Biochemist: The target is the bacterial small ribosomal subunit protein bS20: MANTKSAEKRMRQSERRRMMNRQARSQMRTEIKKFRSLVEEKKFDQARSMLPGVYGIIDRTVKKGVIHQNTAARYKSRLTLHLNQSAS

The starting nanobody, numbered straight along its chain, is: QVQLVESGGGLVQPGGSLRLSCAASGFTFSDDWEGWFRQDPGKEREFVAALNTITGVTAYADSVKGRFTISRDNAKNTLYLQMNNPKPEDTAVYYCARDDMVGDPDDPDDYDYWGQGTQVTVSS

Predicted complex (target, then binder):
């Protein structure tokens, strides 16, 4: 009957996982916001050169289990479309 | 350019109803979360309700569950908050907000786009 110790360990592991997931999501969102800022400031060469790195962060966020692959595909498509439409 | 414009605020009696609208323009993509927040002067914005535009999942603050309903009209790109049985503590400026990336629906720091707000006053 060690359920109390096991439950406390599972709670601490769950809390640590929640914080790591929040950090990973925040890092992805920060890089996406940087990219959007470049596009809005019409710095299209910088935005285009940044795009592969942003794709990489989105993919790593999928690998960490923080977002689903369909969500990642949607984000990548939106970033690329935004740049292409803005840059004509 | 993204623009959110709230409307439908005003004076309502307790037990009545009011529907807020939030018209959006300038968006080129579907949002992940659309939300309503409210604010008293000098206080931080308080979460009211949110709707995920991709999955249809909704979230509500405990204080409004069963009384308020969030919805949207995709054809008009308009978000609604139906306020049934409002109470004096619901008096506030109501803001709509949009988050086009995965985040917590009840965290105002995760929303990047905000309207100017519409005043709702619940009187006795």
């Amino acid at each position: 009957m060690a359920n109390t110790k096991s439950a406390e360990k599972r709670m601490r592991q769950s809390e640590r996982r929640r914080m790591m997931n929040r950090q990973a999501r925040s890092q992805m969102r920060t890089e996406i916001k940087k990219f959007r800022s470049l596009v809005e400031e019409k710095k299209f060469d910088q935005a285009r050169s940044m795009l592969p790195g942003v794709y990489g962060i989105i993919d790593r966020t999928v690998k960490k289990g923080v977002i689903h692959q369909n969500t990642a595909a949607r984000y990548k498509s939106r970033l690329t479309l935004h740049l292409n439409q803005s840059a004509s | 350019q993204v623009q959110l414009v709230e409307s439908g605020g005003g004076l309502v009696q307790p037990g009545g109803s009011l529907r807020l609208s939030c018209a959006a323009s300038g968006f080129t993509f579907s949002d992940d979360w659309e939300g309503w927040f409210r604010q008293d002067p000098g206080k931080e914005r308080e979460f009211v309700a949110a709707l995920n535009t991709i999955t249809g999942v909704t979230a509500y603050a405990d204080s409004v569950k069963g009384r308020f309903t969030i919805s949207r009209d995709n054809a008009k790109n308009t978000l609604y908050l139906q306020m049934n049985n409002p109470k004096p503590e619901d008096t506030a400026v109501y803001y709509c907000a949009r988050d086009d990336m995965v985040g917590d629906p009840d965290d105002p720091d995760d929303y990047d786009y905000w309207g100017q707000g519409t005043q709702v006053t619940v009187s006795s």

Structural biologist: Every structure and every verdict on binding here comes from computation, not measurement.

Biochemist: What happens on changing the nanobody's aspartate 112 to tyrosine, in CDR3?

Structural biologist: That is predicted to improve binding greatly, and it becomes the reference, the design to beat. Asp112 forms a salt bridge with target Lys33. Tyr112 instead lies against target Lys33, Arg36 and Glu40 and hydrogen bonds to the backbone of Ser37. Long charged side chains have greasy stems, which probably suit a ring. The pose also shifts, bringing binder Asp100 to target His82, so the gain may not be entirely local.

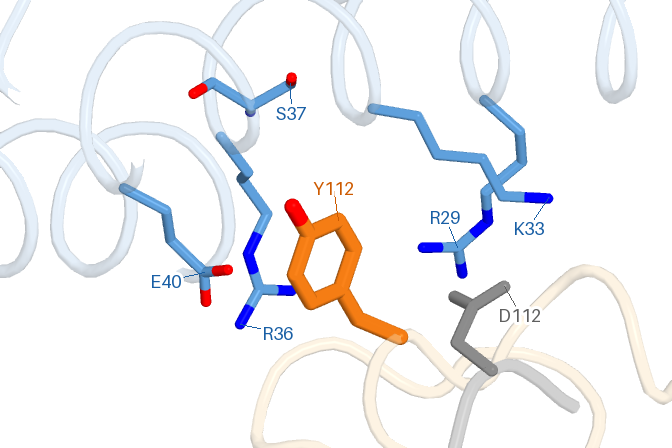
Aspartate 112 to tyrosine, with the old side chain in gray, the new one in orange, and target residues including Lys33, Arg36, Ser37 and Glu40 in blue. These views use one predicted model apiece and draw its polar contacts as dashes; the text goes by what most predictions agree on, which may be fewer bonds.

Biochemist: And aspartate 100 to phenylalanine, in the same loop?

Structural biologist: The change is predicted to be severely damaging. Asp100 pairs with target Arg36 and Arg78 and hydrogen bonds to His82. A phenylalanine side chain can make none of those bonds, which may matter in this sequence, but the candidate has no reliable pose to inspect.

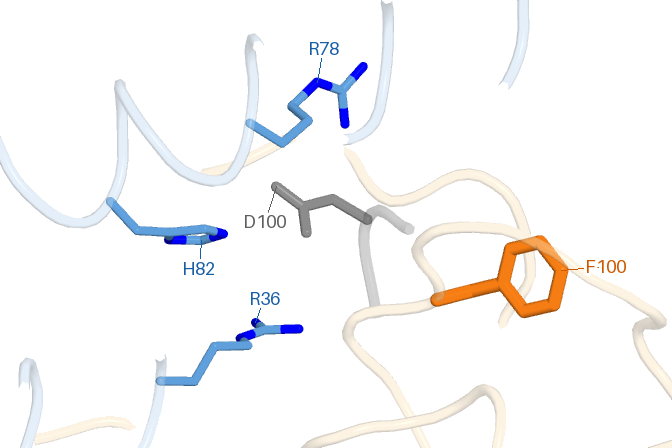
Aspartate 100 to phenylalanine, overlaid on the reference pose near target Arg36, Arg78 and His82.

Biochemist: What about phenylalanine 29 to valine, in CDR1?

Structural biologist: It is predicted to impair binding badly. Phe29 rests against target Leu81, His82 and Gln85, whereas Val29 meets only Arg78. Valine may be too small to cover that stretch of helix. Farther away, binder Asp107 and Asp109 lose their salt bridges.

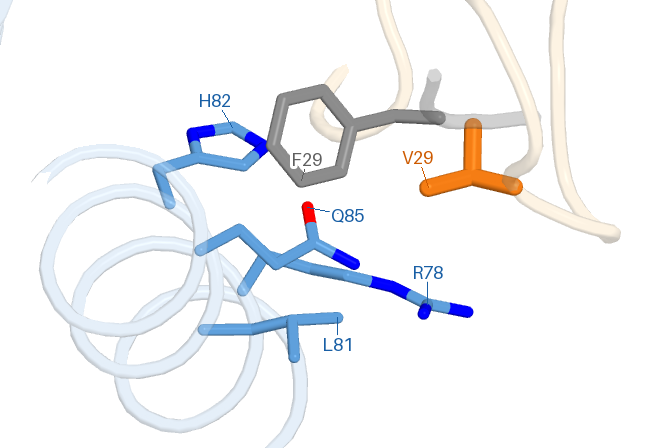
Phenylalanine 29 to valine, with target Arg78, Leu81, His82 and Gln85.

Biochemist: Suppose we change tyrosine 112 to arginine.

Structural biologist: Predicted binding suffers heavily, and no trustworthy pose emerges. The ring that covered target Lys33, Arg36 and Glu40 is gone, and a positive charge beside that lysine and arginine is plausibly repelled.

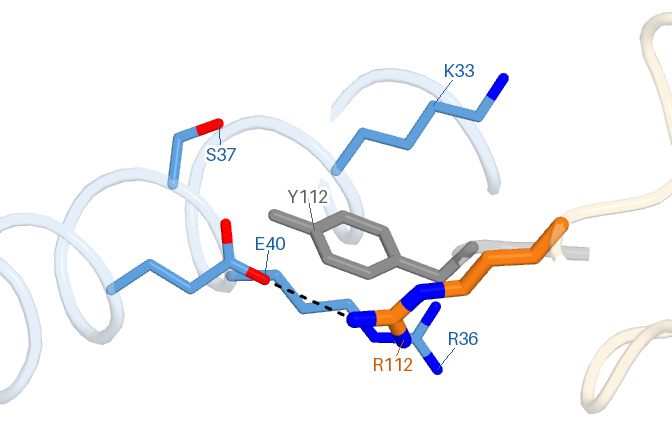
Tyrosine 112 to arginine, with target Lys33, Arg36, Ser37 and Glu40.

Biochemist: How does aspartate 100 to tryptophan fare?

Structural biologist: This candidate is predicted to be very damaging, with its placement on the target uncertain. As with phenylalanine, the salt bridges to target Arg36 and Arg78 become impossible, and the larger ring may also be hard to accommodate.

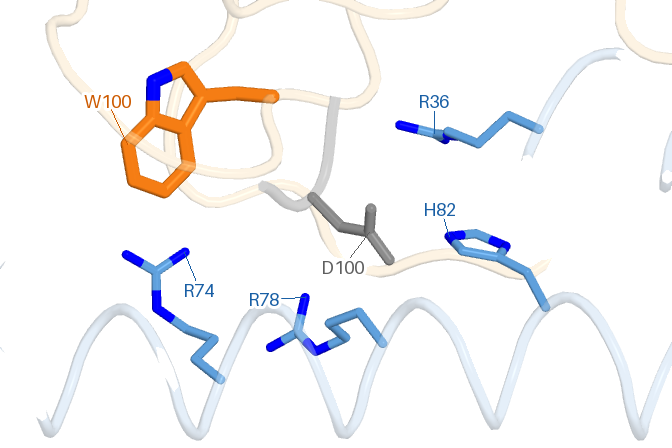
Aspartate 100 to tryptophan, overlaid on the reference pose near target Arg36, Arg74, Arg78 and His82.

Biochemist: Now take aspartate 100 to leucine, methionine 101 to leucine, aspartate 110 to glutamine and tyrosine 113 to lysine, all in CDR3.

Structural biologist: Together they are predicted to impair binding severely, leaving no dependable pose. In the reference, Met101 nestles among target Arg36, Tyr75, Arg78 and Leu79, Asp110 pairs with Arg25 and Arg29, and Tyr113 hydrogen bonds to Glu40. Trading away Asp100 and Asp110 while adding a lysine probably suits this basic surface poorly, though no one change can be blamed.

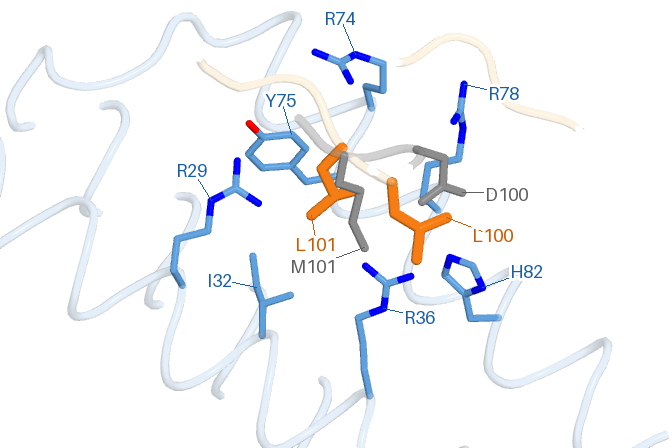
Methionine 101 to leucine and aspartate 100 to leucine, overlaid on the reference pose near target Arg29, Arg36, Tyr75, Arg78 and His82.

Biochemist: What of valine 102 to isoleucine?

Structural biologist: It is predicted to be highly damaging, and the complex cannot be placed with confidence. Val102, in CDR3, only grazes target Arg29, Arg74 and Tyr75, so its contacts don't explain why one more carbon matters so much.

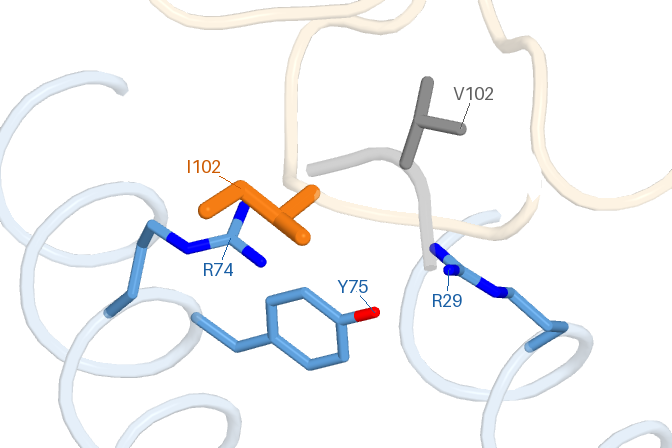
Valine 102 to isoleucine, overlaid on the reference pose near target Arg29, Arg74 and Tyr75.

Biochemist: And aspartate 104 to glycine, farther along the loop?

Structural biologist: The prediction is much weaker binding, again without a credible pose. Glycine gives up the salt bridge from Asp104 to target Arg25 and may also make the loop floppier.

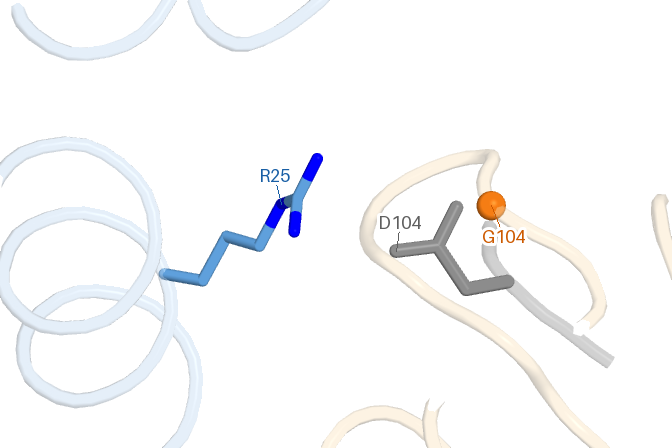
Aspartate 104 to glycine, with target Arg25.

Biochemist: The next candidate combines glutamate 34 to methionine, aspartate 100 to phenylalanine, glycine 103 to tyrosine and aspartate 109 to glutamate.

Structural biologist: The set is predicted to be advantageous and becomes the reference, with Tyr112 retained. Phe100 trades the aspartate's salt bridges for close contact with target Arg36, Arg78, Leu79 and His82, plus a backbone hydrogen bond to Arg78, while binder Asp31 now pairs with that arginine. Gly103 offered a backbone hydrogen bond to target Tyr75; Tyr103 spreads across Arg25, Ile67 and Thr71. Position 109 swaps a salt bridge with target Lys33 for a hydrogen bond to Ser26. Position 34, in CDR1, makes no lasting contact either way.

No single change earns the credit. Phe100 was predicted to be damaging alone, so its effect evidently depends on its company.

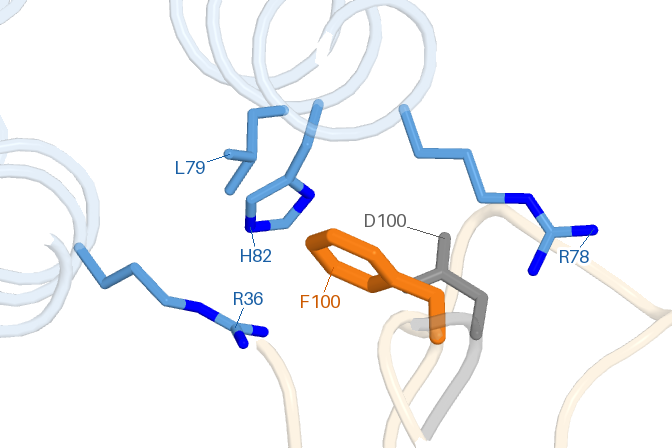
Aspartate 100 to phenylalanine, with target Arg36, Arg78, Leu79 and His82.

Biochemist: What does phenylalanine 29 to isoleucine do?

Structural biologist: It is predicted to be tolerated, with no clear gain, so Phe29 stays. The ring touches target Arg78 and Leu81, and isoleucine touches Arg78 and His82. Isoleucine may retain enough hydrophobic bulk where valine did not, although valine was tried in a different reference.

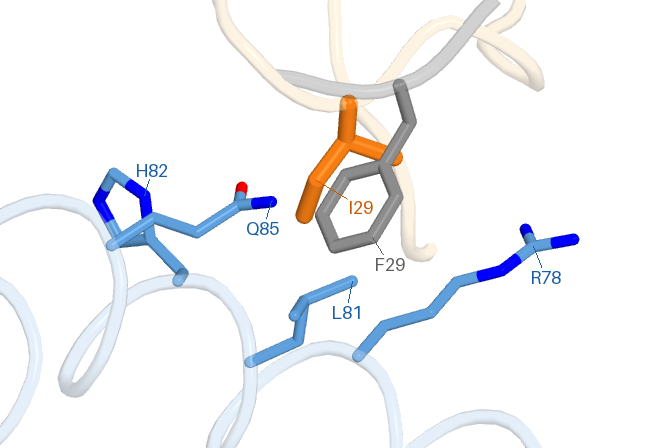
Phenylalanine 29 to isoleucine, with target Arg78, Leu81, His82 and Gln85.

Biochemist: Consider phenylalanine 29 to valine, aspartate 31 to glutamine, phenylalanine 100 to asparagine and tyrosine 112 to tryptophan.

Structural biologist: That combination is predicted to impair binding sharply. Val29 keeps target Leu81 but loses Arg78, and Gln31 abandons the salt bridge to that arginine. Asn100 hydrogen bonds to target Arg36 but no longer covers Leu79 or His82. Trp112 stays against target Lys33 and Arg36 without the hydrogen bond to Ser37. Any of these losses could contribute.

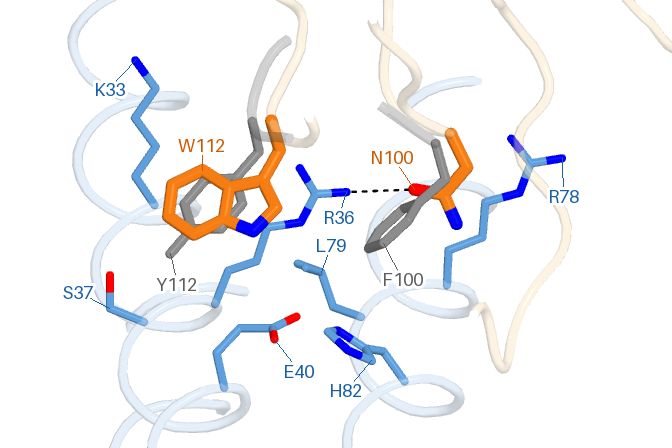
Phenylalanine 100 to asparagine and tyrosine 112 to tryptophan, with target residues including Lys33, Arg36, Ser37, Arg78, Leu79 and His82.

Biochemist: How about tyrosine 113 to phenylalanine?

Structural biologist: Removing the hydroxyl is predicted to be damaging. Tyr113 hydrogen bonds to target Glu40 and His82, while Phe113 merely brushes them and Arg36. The hydroxyl seems to be what ties this ring to the target.

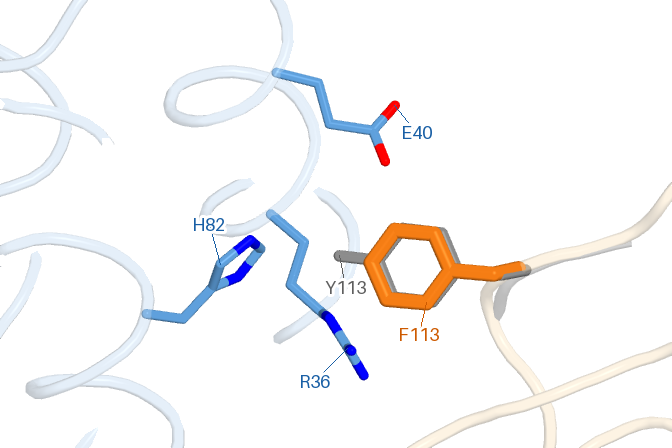
Tyrosine 113 to phenylalanine, with target Arg36, Glu40 and His82.

Biochemist: Take threonine 28 to glutamine, phenylalanine 29 to tyrosine, phenylalanine 100 to glycine and tyrosine 103 to aspartate.

Structural biologist: A large drop in binding is predicted. In CDR1, Gln28 loses the threonine's hydrogen bond to target His82, and Tyr29 keeps Arg78 but leaves Leu81. Gly100 retains only the backbone bond to target Arg78, and Asp103 hardly reaches Arg25, Ile67 or Tyr75. Losing both CDR3 rings is a likely cost, though the changes can't be separated. Adding an acid does not make up for it, even on this basic target.

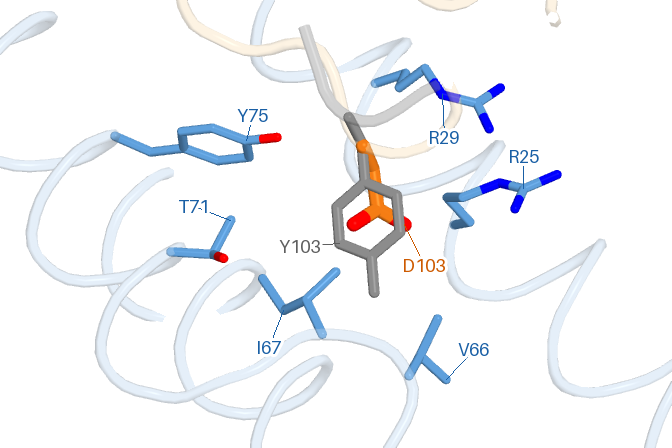
Tyrosine 103 to aspartate, with target residues including Arg25, Ile67, Thr71 and Tyr75.

Biochemist: And isoleucine 54 to glycine, in CDR2?

Structural biologist: This is predicted to improve binding, so Gly54 joins the reference. Neither residue holds a steady contact with the target. Elsewhere, binder Met101 gains target Ile32 and binder Tyr112 lets go of Lys33. The effect is presumably indirect, and the contacts don't account for it.

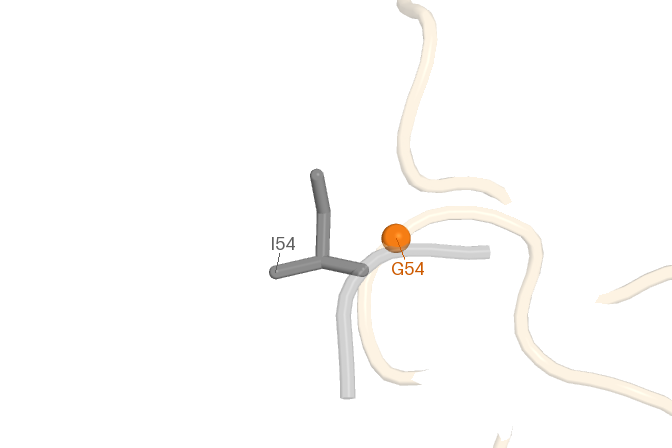
Isoleucine 54 to glycine, with no target residue near enough to draw.

Biochemist: What comes of tyrosine 103 to asparagine?

Structural biologist: It is predicted to impair binding. Asn103 hydrogen bonds to target Thr71 and Arg74 but gives up the ring's contact with Arg25 and Ile67. The new polar bonds apparently don't repay the lost coverage.

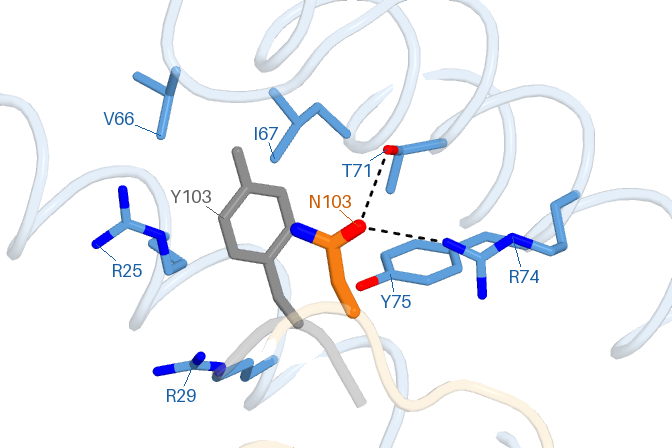
Tyrosine 103 to asparagine, with target residues including Arg25, Ile67, Thr71 and Arg74.

Biochemist: And tyrosine 103 to leucine?

Structural biologist: Leucine is predicted to be strongly damaging. It still meets target Arg25 and Ile67 but exchanges Thr71 for Tyr75, and binder Thr28 and Asp32 lose their contacts with target His82 and Arg78, as they do with asparagine. Hydrophobicity alone seems insufficient. Tyrosine and asparagine both reach Thr71, which may be why they fare better.

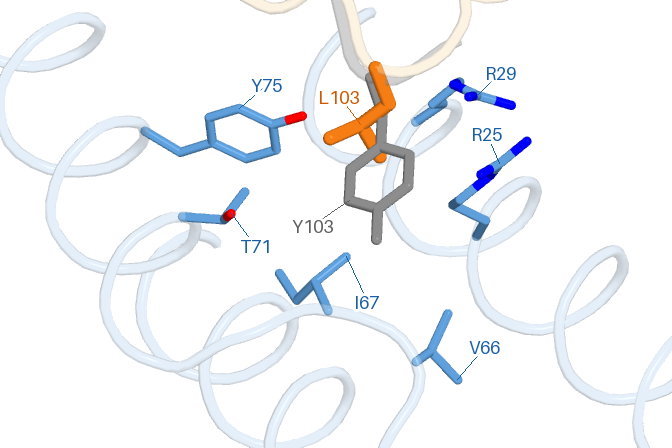
Tyrosine 103 to leucine, with target residues including Arg25, Ile67, Thr71 and Tyr75.

Biochemist: Which design comes out best overall?

Structural biologist: The one carrying Met34, Gly54, Phe100, Tyr103, Glu109 and Tyr112. It is predicted to bind far better than the starting nanobody, with a confidently modelled interface.

Its sequence is: QVQLVESGGGLVQPGGSLRLSCAASGFTFSDDWMGWFRQDPGKEREFVAALNTGTGVTAYADSVKGRFTISRDNAKNTLYLQMNNPKPEDTAVYYCARDFMVYDPDDPEDYYYWGQGTQVTVSS

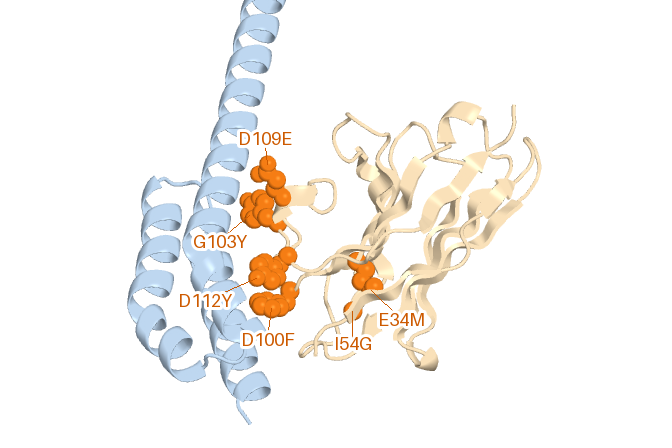
The final complex, with the target in pale blue, the nanobody in pale orange and the side chains that differ from the start as orange spheres.

Biochemist: So what does this target want from a binder?

Structural biologist: The predictions favor rings laid along its basic helices, with acids around them. CDR3 carries most of the interface. Tyr112 sits by target Arg36 and Ser37, Tyr113 offers its hydroxyl to Glu40 and His82, and Tyr103 spans Arg25, Ile67 and Thr71. Met101 lies against target Ile32, Tyr75 and Leu79. Phe100 fits among target Arg36, Arg78, Leu79 and His82, but is favored only alongside its companion changes.

In CDR1, position 29 suits a sizeable hydrophobic residue near target Arg78 and Leu81. The binder's acids meet the target's arginines: Asp31 and Asp32 with Arg78, Asp99 with Arg36, Asp104 with Arg22 and Arg25, and Asp110 with Arg29. Away from the target, glycine is preferred to isoleucine at 54.

The predictions argue against arginine at 112, valine at 29, isoleucine at 102, glycine at 104, removing the hydroxyl at 113, shrinking Tyr103, and putting a ring at 100 as a lone change.